Engineer: A loop glutamate, offering a negative charge beside a hydrophobic helical patch, stands out at this site on a heavy metal transport/detoxification protein from Cyanobacteriota.

The target sequence is MALKLNVPTLDNSDAADTIKSVILSSEPDTKIDVDLDSKTITLDGEASEETYKQLIEAAGYNISTK

The starting nanobody is QVQLQESGGGLVQAGGSLRLSCAASGNIDSNGAKGWYRQAPGKEREFVAGIVGNGYTNYADSVKGRFTISRDNAKNTVYLQMNSLKPEDTAVYYCAVVQRVRGSRREVEIYWGQGTQVTVSS

Modelled complex:
């Protein structure tokens, strides 16, 4: 299942690296694609949307629902 | 049930050092991310440093080269060595661990400590 999440505070590649590190530590089989221009993260993995949202928030970043 | 207790905070002069400790009680997910976060009054909580199950470390740009995260798995403890402290580092520092939800193979949740105050005077 592929999820596309909007992360408005995704300002630079260091933010992207942090989010990837946190997600992969718990969900190592997730494919992650980051688009800094649109501030979106695409996740293809087996965890729920809620789990991925919690991991991004644990990394210190917010998710927009719109 | 995991409980986290931070220690090592306090008042220090700019340029000084502190070492924070975070002791976990109970079973923790050895593969889950563990880290330090901080929150200054009136600001959002921000990531400071993290360490993951394979030993990979990651730091916020504002602390790279000054802070070092480490762990002692035998003691269920995570450390943050803070050197060359600046007044801008003043905040409540929180330890956090990512833990597998009981009964789930894929779901996680985050446990947070109560926080320890770090104050850096100029």

How do they meet?

Analyst: The structures are predicted, and every verdict on binding is computed from their interfaces rather than measured. Numbering runs sequentially along each chain, with no antibody scheme.

That glutamate is the target's Glu27, salt-bridged to Arg100 in the binder's CDR3. Further along CDR3, Arg106 pairs with target Glu46, and Glu107 hydrogen-bonds to target Ser48 and Thr51. CDR1, CDR2 and the framework cover helical target residues including Thr18, Val22, Ala58 and Ala59.

Engineer: What does Tyr56→Leu + Ile110→Thr do to the binder?

Analyst: It comes out ahead in the prediction and becomes the parent, the design that later mutations build on. In CDR2, Tyr56 lies against target Ser21, whereas Leu56 meets Asp17. In CDR3, Thr110 gives up isoleucine's packing on target Gln54 and Ala58. The pose shifts, and binder Asn54 and Asn58 gain hydrogen bonds to target Ser21 and the Ala59 backbone, so the benefit may lie in the new seating.

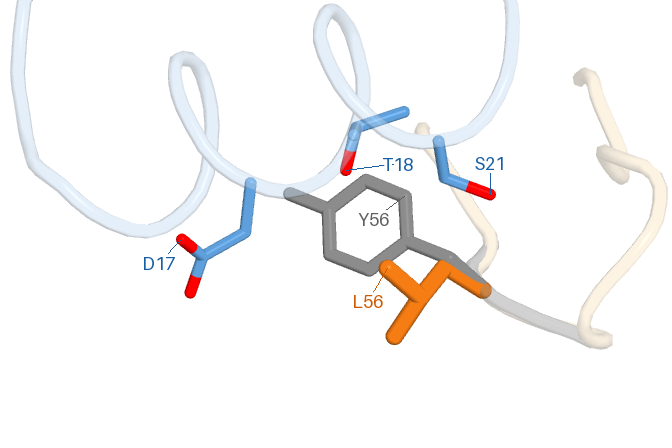
Tyr56→Leu near target Asp17, Thr18 and Ser21, with the old binder laid onto the new pose, the old side chain gray, the new one orange and target residues blue. Each close-up shows one of several predicted models, with close polar atoms joined by dashes; the description keeps to bonds found in a majority of the models.

Engineer: And Val52→Phe + Arg105→Lys + Arg106→His?

Analyst: This variant is predicted to bind far more tightly and is the new parent. His106 trades arginine's salt bridge to target Glu46 for hydrogen bonds to both Glu27 and Glu46. Phe52 in CDR2 keeps valine's target partners, Thr18, Val22 and Ala59, perhaps covering them more fully, while Lys105 only grazes Glu27. Binder Glu107 also gains a bond to the target's Ser48 backbone. No single mutation can take the credit.

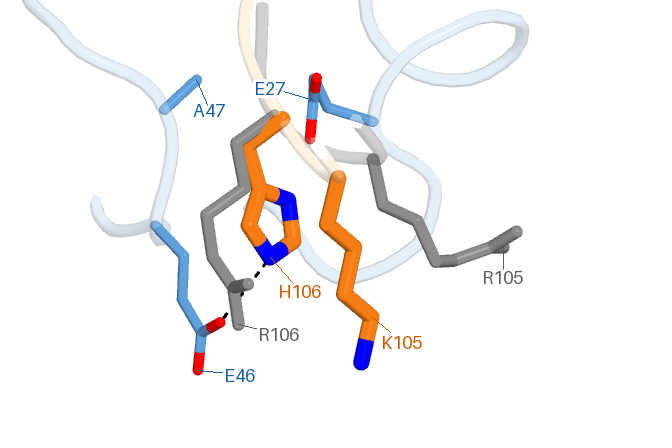
Arg106→His and Arg105→Lys beside target Glu27, Glu46 and Ala47.

Engineer: What about Asn31→Gly + Ala33→Arg, in CDR1?

Analyst: It falls far behind in the prediction. Gly31 loses a faint touch on target Ser25. Arg33 reaches target Val22, Leu55 and Ser25, where alanine hardly engages, but binder Glu107 loses contacts with Ser48. A long, charged side chain may sit poorly on this hydrophobic patch.

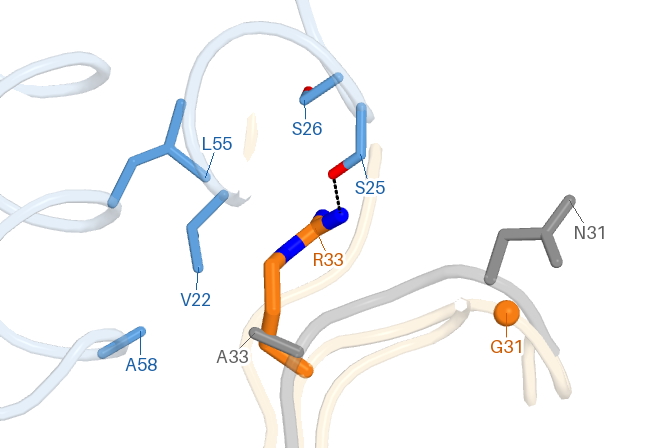
Ala33→Arg and Asn31→Gly with target Val22, Ser25, Leu55 and Ala58.

Engineer: How does Leu56→Phe + Thr110→His fare?

Analyst: Much weaker binding is predicted. Phe56 adds target Ser21 to leucine's contact with Thr18, but His110 merely rests against target Gln54, which the parent's Thr110 hydrogen-bonds. Binder Glu107 also lets go of Ser48. The extra packing seems a poor exchange for those polar bonds.

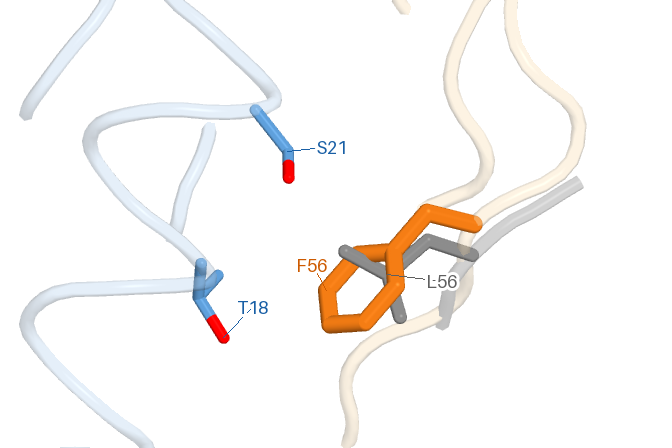
Leu56→Phe beside target Thr18 and Ser21.

Engineer: And Ala33→Leu + Phe52→Val?

Analyst: The prediction puts it far behind. Leu33 settles against target Val22 and Ala58, but Val52 leaves Thr18 and Ala59, touching Ser21 and Val22. Binder Glu107 loses its bonds to Ser48. Removing the ring may be the cost, though the two mutations are not separated.

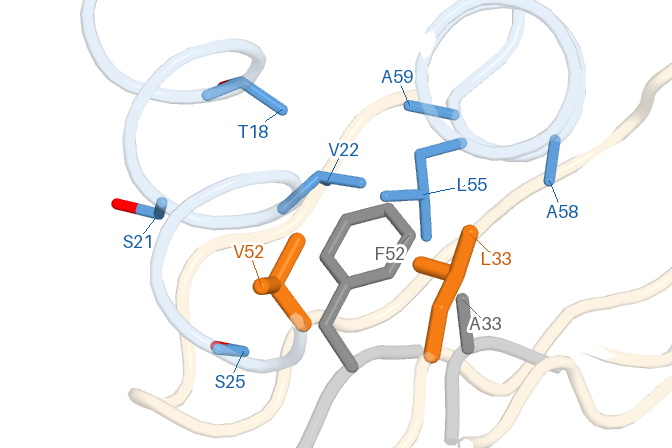
Phe52→Val and Ala33→Leu with target Thr18, Val22, Ala58 and Ala59.

Engineer: What comes of Asn31→Arg + Gly53→Asp + Arg100→Tyr + Val108→Leu?

Analyst: It is predicted to bind more weakly. Tyr100 still hydrogen-bonds to target Ser26 and Glu27 but, being neutral, cannot keep the salt bridge. Leu108 moves its backbone bond from target Thr51 to Gln54. Asp53 gains a bond to target Ser25, and Arg31 finds no lasting partner. The lost charge pairing and rearranged CDR3 contacts plausibly outweigh the gain.

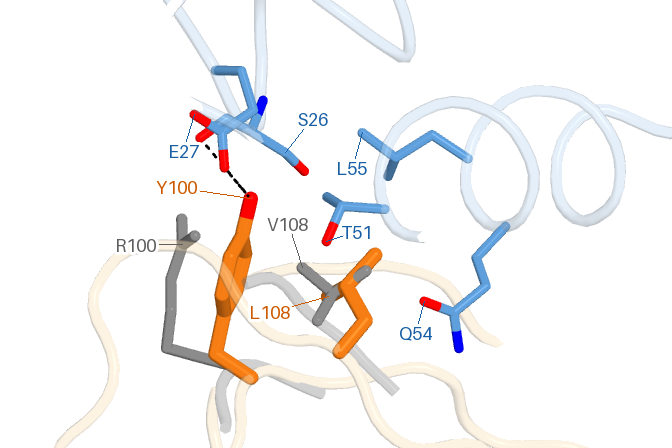
Val108→Leu and Arg100→Tyr with target Ser26, Glu27, Thr51 and Gln54.

Engineer: And Asn31→Val + Leu56→Tyr + Val98→Ile + His106→Asn?

Analyst: It comes out far behind in the prediction, with no reliable pose from which to read new contacts. The parent's His106 links two target glutamates, which asparagine may fail to do, but that is conjecture.

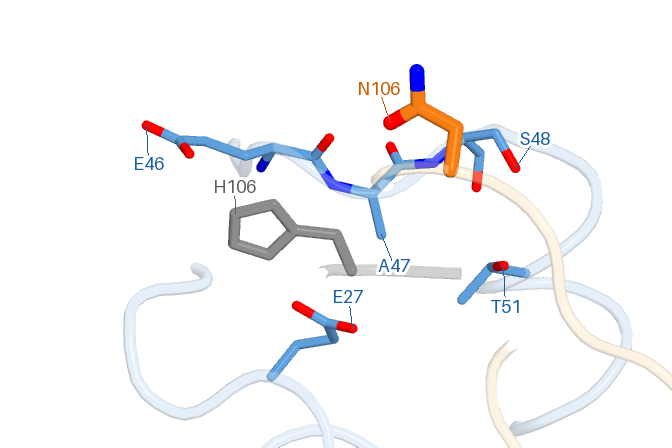
His106→Asn laid onto the parent's pose, near target Glu27, Glu46 and Ala47.

Engineer: What about Ala33→Ser + Phe52→Leu + Glu107→Pro + Val108→Pro?

Analyst: Predicted binding is far weaker, and the placement is uncertain. In the parent, Glu107 bonds to target Ser48 and Thr51, and the Val108 backbone to Thr51. Proline has neither a carboxylate nor a backbone NH, so it could dismantle that network.

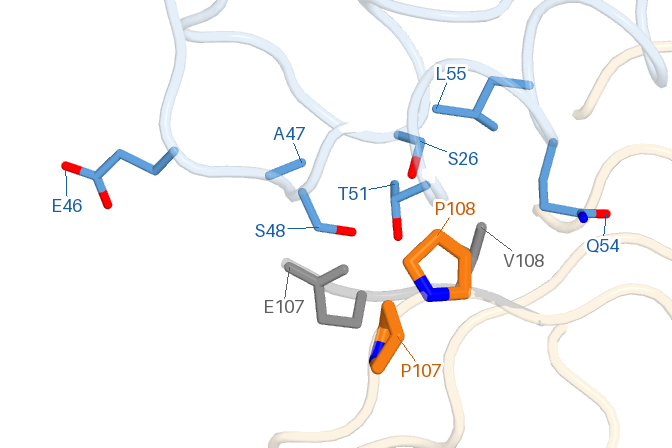
Val108→Pro and Glu107→Pro laid onto the parent's pose, near target Ser48, Thr51 and Leu55.

Engineer: And Ala33→Gly + Phe52→Arg + Arg100→Lys + Glu107→Gln?

Analyst: This one lands far behind in the prediction, without a trustworthy pose. Arg52 would bring charge to where phenylalanine covers target Val22 and Ala59, and Gln107 removes the charge facing Ser48 and Thr51. Either could hurt, but no contacts settle it.

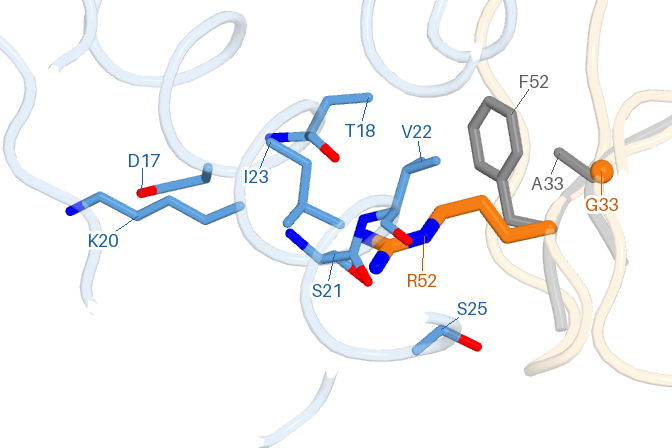
Phe52→Arg and Ala33→Gly laid onto the parent's pose, near target Thr18, Ser21 and Val22.

Engineer: How does Leu56→Val + Thr110→His compare?

Analyst: It is predicted to bind much more weakly. Val56 only brushes target Thr18, and His110 loses threonine's bond to Gln54. Binder Arg100 also loses its salt bridge. Both variants with His110 do badly, which suggests that a small hydroxyl suits this position better.

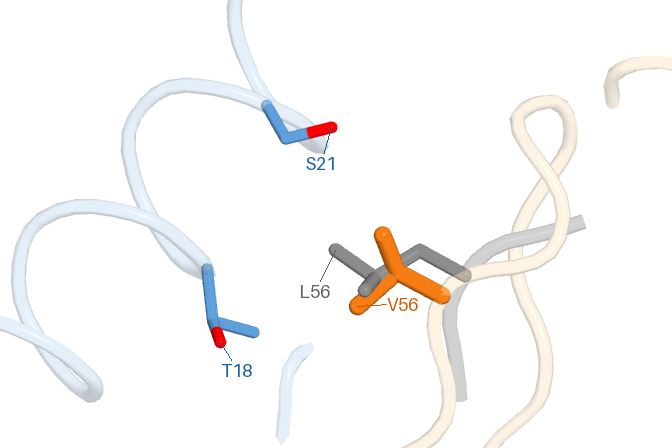
Leu56→Val beside target Thr18 and Ser21.

Engineer: And Asn31→Arg + Gly53→Asp + His106→Phe + Glu107→Val?

Analyst: It trails far behind in the prediction and has no dependable pose. Phenylalanine and valine side chains cannot form the parent's hydrogen bonds to target Glu27, Glu46, Ser48 and Thr51, a likely but unconfirmed cause.

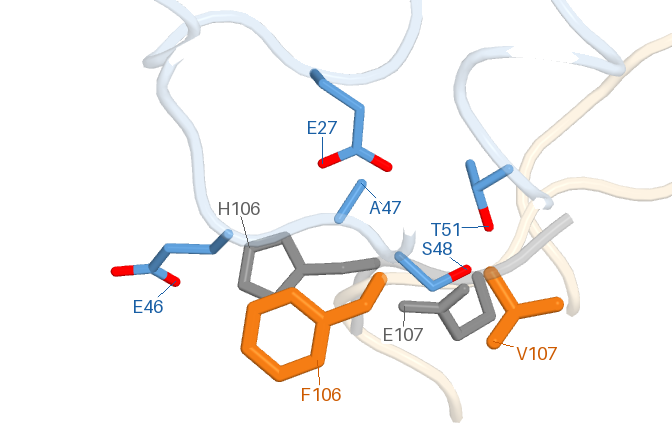
His106→Phe and Glu107→Val with target Glu27, Glu46, Ser48 and Thr51.

Engineer: What about Ala33→Ile + Leu56→Gly + Arg100→Lys + Glu109→Arg?

Analyst: Tighter binding is predicted, and this becomes the parent. Ile33 rests on target Ala58, which alanine scarcely reaches. Lys100 keeps the Glu27 salt bridge and the Ser26 backbone bond, and lies against Ser26. Gly56 gives up target Thr18, so that contact appears dispensable. Arg109, replacing a glutamate with no steady partner, only skims target Gln54, but binder Val108 and Thr110 gain contacts there. Which mutation helps most is unresolved.

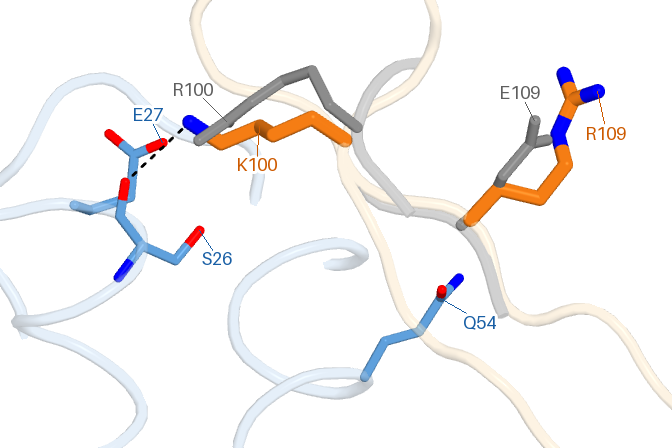
Arg100→Lys and Glu109→Arg with target Ser26, Glu27 and Gln54.

Engineer: And Phe52→Val + Val108→Phe + Arg109→His?

Analyst: The prediction leaves it far behind the new parent. Val52 retains only target Val22. Phe108 spreads onto target Ser26 and Glu27 while binder Lys100 loses its salt bridge, suggesting that the ring intrudes on lysine's space. His109, like arginine, hardly meets Gln54.

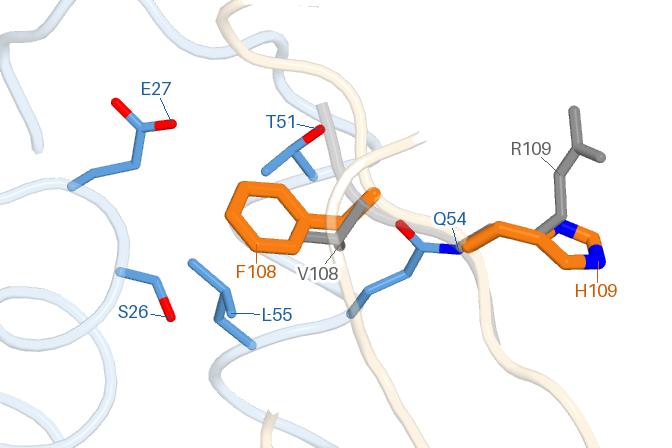
Val108→Phe and Arg109→His with target Ser26, Glu27, Thr51 and Gln54.

Engineer: What does Phe52→Leu + Asn54→Asp do?

Analyst: It is predicted to bind more weakly. Leu52 touches target Ser21 and Val22 but misses Thr18 and Ala59, so hydrophobicity without the ring's reach may be insufficient. Asp54 loses a faint contact with Ser21, and binder Asn58 loses its bond to target Tyr61.

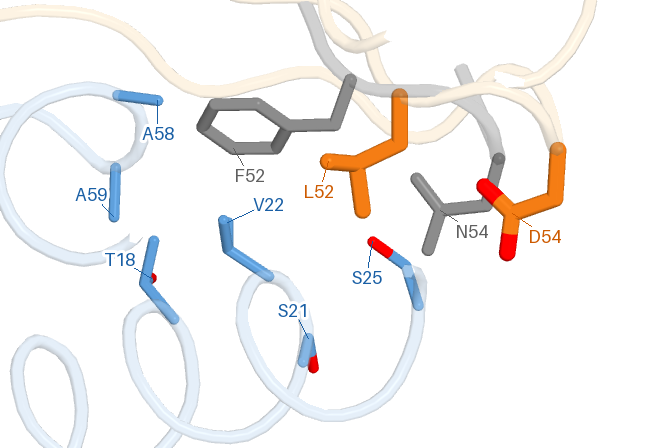
Phe52→Leu and Asn54→Asp with target Thr18, Ser21, Val22 and Ala59.

Engineer: And Phe52→Val + Arg102→Pro + Thr110→Ile?

Analyst: That variant comes out far behind in the prediction. Val52 again misses target Thr18 and Ala59, and Ile110 replaces hydrogen bonding to Gln54 with packing alone. Both losses may matter. Binder position 102 has no stable target contact before or after, though proline could alter the loop.

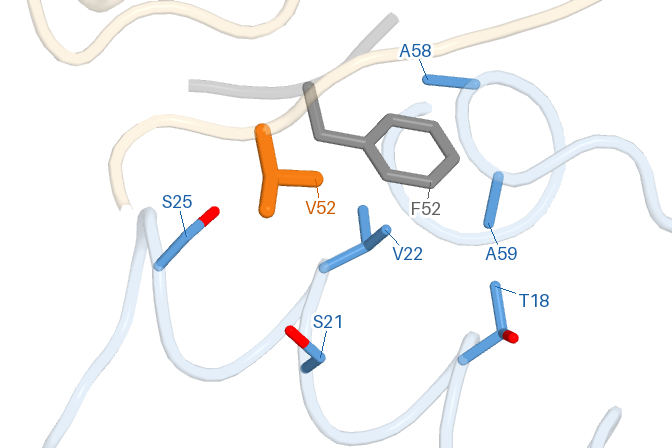
Phe52→Val with target Thr18, Val22, Ser25 and Ala59.

Engineer: How about His106→Lys + Glu107→Ile + Thr110→Arg?

Analyst: Far weaker binding is predicted. Lys106 bonds to target Thr51 through its backbone but engages neither of histidine's glutamate partners, so positive charge alone seems inadequate. Ile107 loses the bonds to Ser48 and Thr51. Arg110 leaves target Gln54 for a salt bridge with Glu57, which does not rescue the variant.

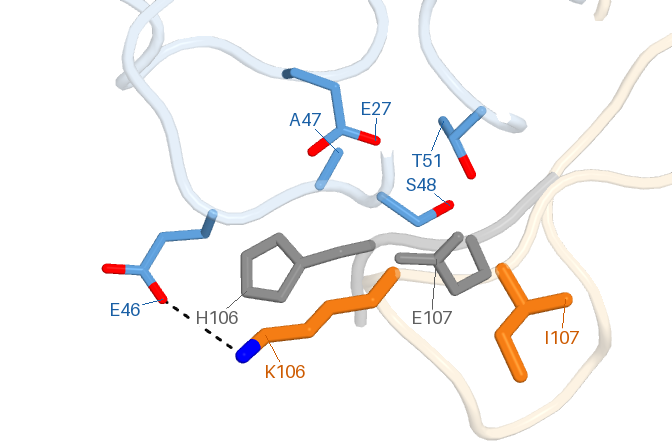
His106→Lys and Glu107→Ile with target Glu27, Glu46, Ser48 and Thr51.

Engineer: And Asn54→Asp + His106→Ala + Glu107→Val?

Analyst: It too is far behind in the prediction. Ala106 still lies against target Glu46 and Ala47 but loses histidine's hydrogen bonds, and Val107 loses those to Ser48 and Thr51. Asp54 gains a bond to target Ser21, apparently too little to compensate.

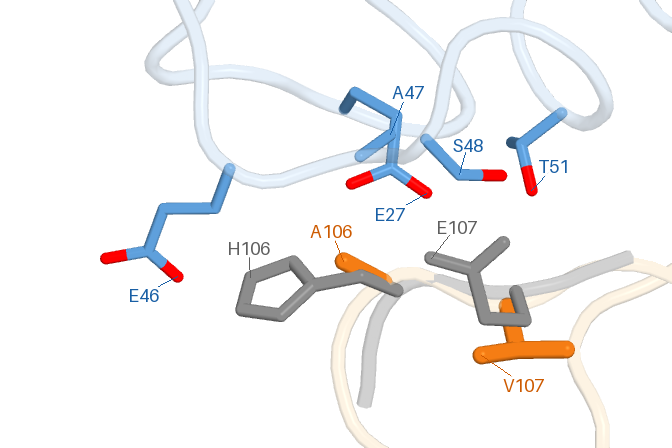
His106→Ala and Glu107→Val with target Glu27, Glu46, Ala47, Ser48 and Thr51.

Engineer: Which design is best overall?

Analyst: The parent formed by Ala33→Ile + Leu56→Gly + Arg100→Lys + Glu109→Arg, which also inherits Phe52, Lys105, His106 and Thr110. It is predicted to bind far more tightly than the start, with a confidently modelled interface.

Its sequence is QVQLQESGGGLVQAGGSLRLSCAASGNIDSNGIKGWYRQAPGKEREFVAGIFGNGGTNYADSVKGRFTISRDNAKNTVYLQMNSLKPEDTAVYYCAVVQKVRGSKHEVRTYWGQGTQVTVSS

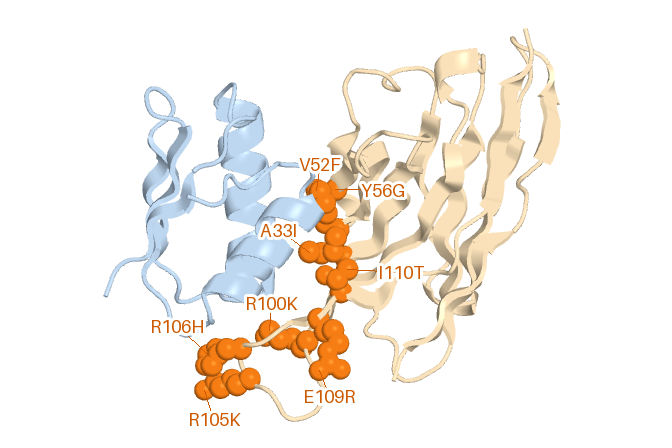
The whole final complex, with the target pale blue, the binder pale orange and side chains that differ from the start as orange spheres.

Engineer: So what does this target want from a binder?

Analyst: The mutations come in groups, so each preference is an inference. Against the target's loops, the predictions favor a polar CDR3: lysine or arginine at 100 for Glu27, histidine at 106 spanning Glu27 and Glu46, and glutamate at 107 for Ser48 and nearby Thr51. Compact binder residues follow, with Val108 bonding through its backbone to target Thr51 and Thr110 hydrogen-bonding to Gln54.

On the helical patch, they favor an aromatic Phe52 across target Thr18, Val22 and Ala59, and accommodate Ile33 against Ala58. The binder's framework supports this, with Tyr37 bonding to the target's Glu57 backbone, Phe47 covering Ala59 and Gly60, and Asn58 bonding to Ala59 and Tyr61. Binder position 56 can do without a side chain.

The predictions disfavor variants that shrink Phe52, put arginine on the hydrophobic patch, replace His106 or Glu107, enlarge Val108 or Thr110, or place prolines at 107 and 108. New contacts tend to pay off only when the existing CDR3 network and the aromatic packing survive.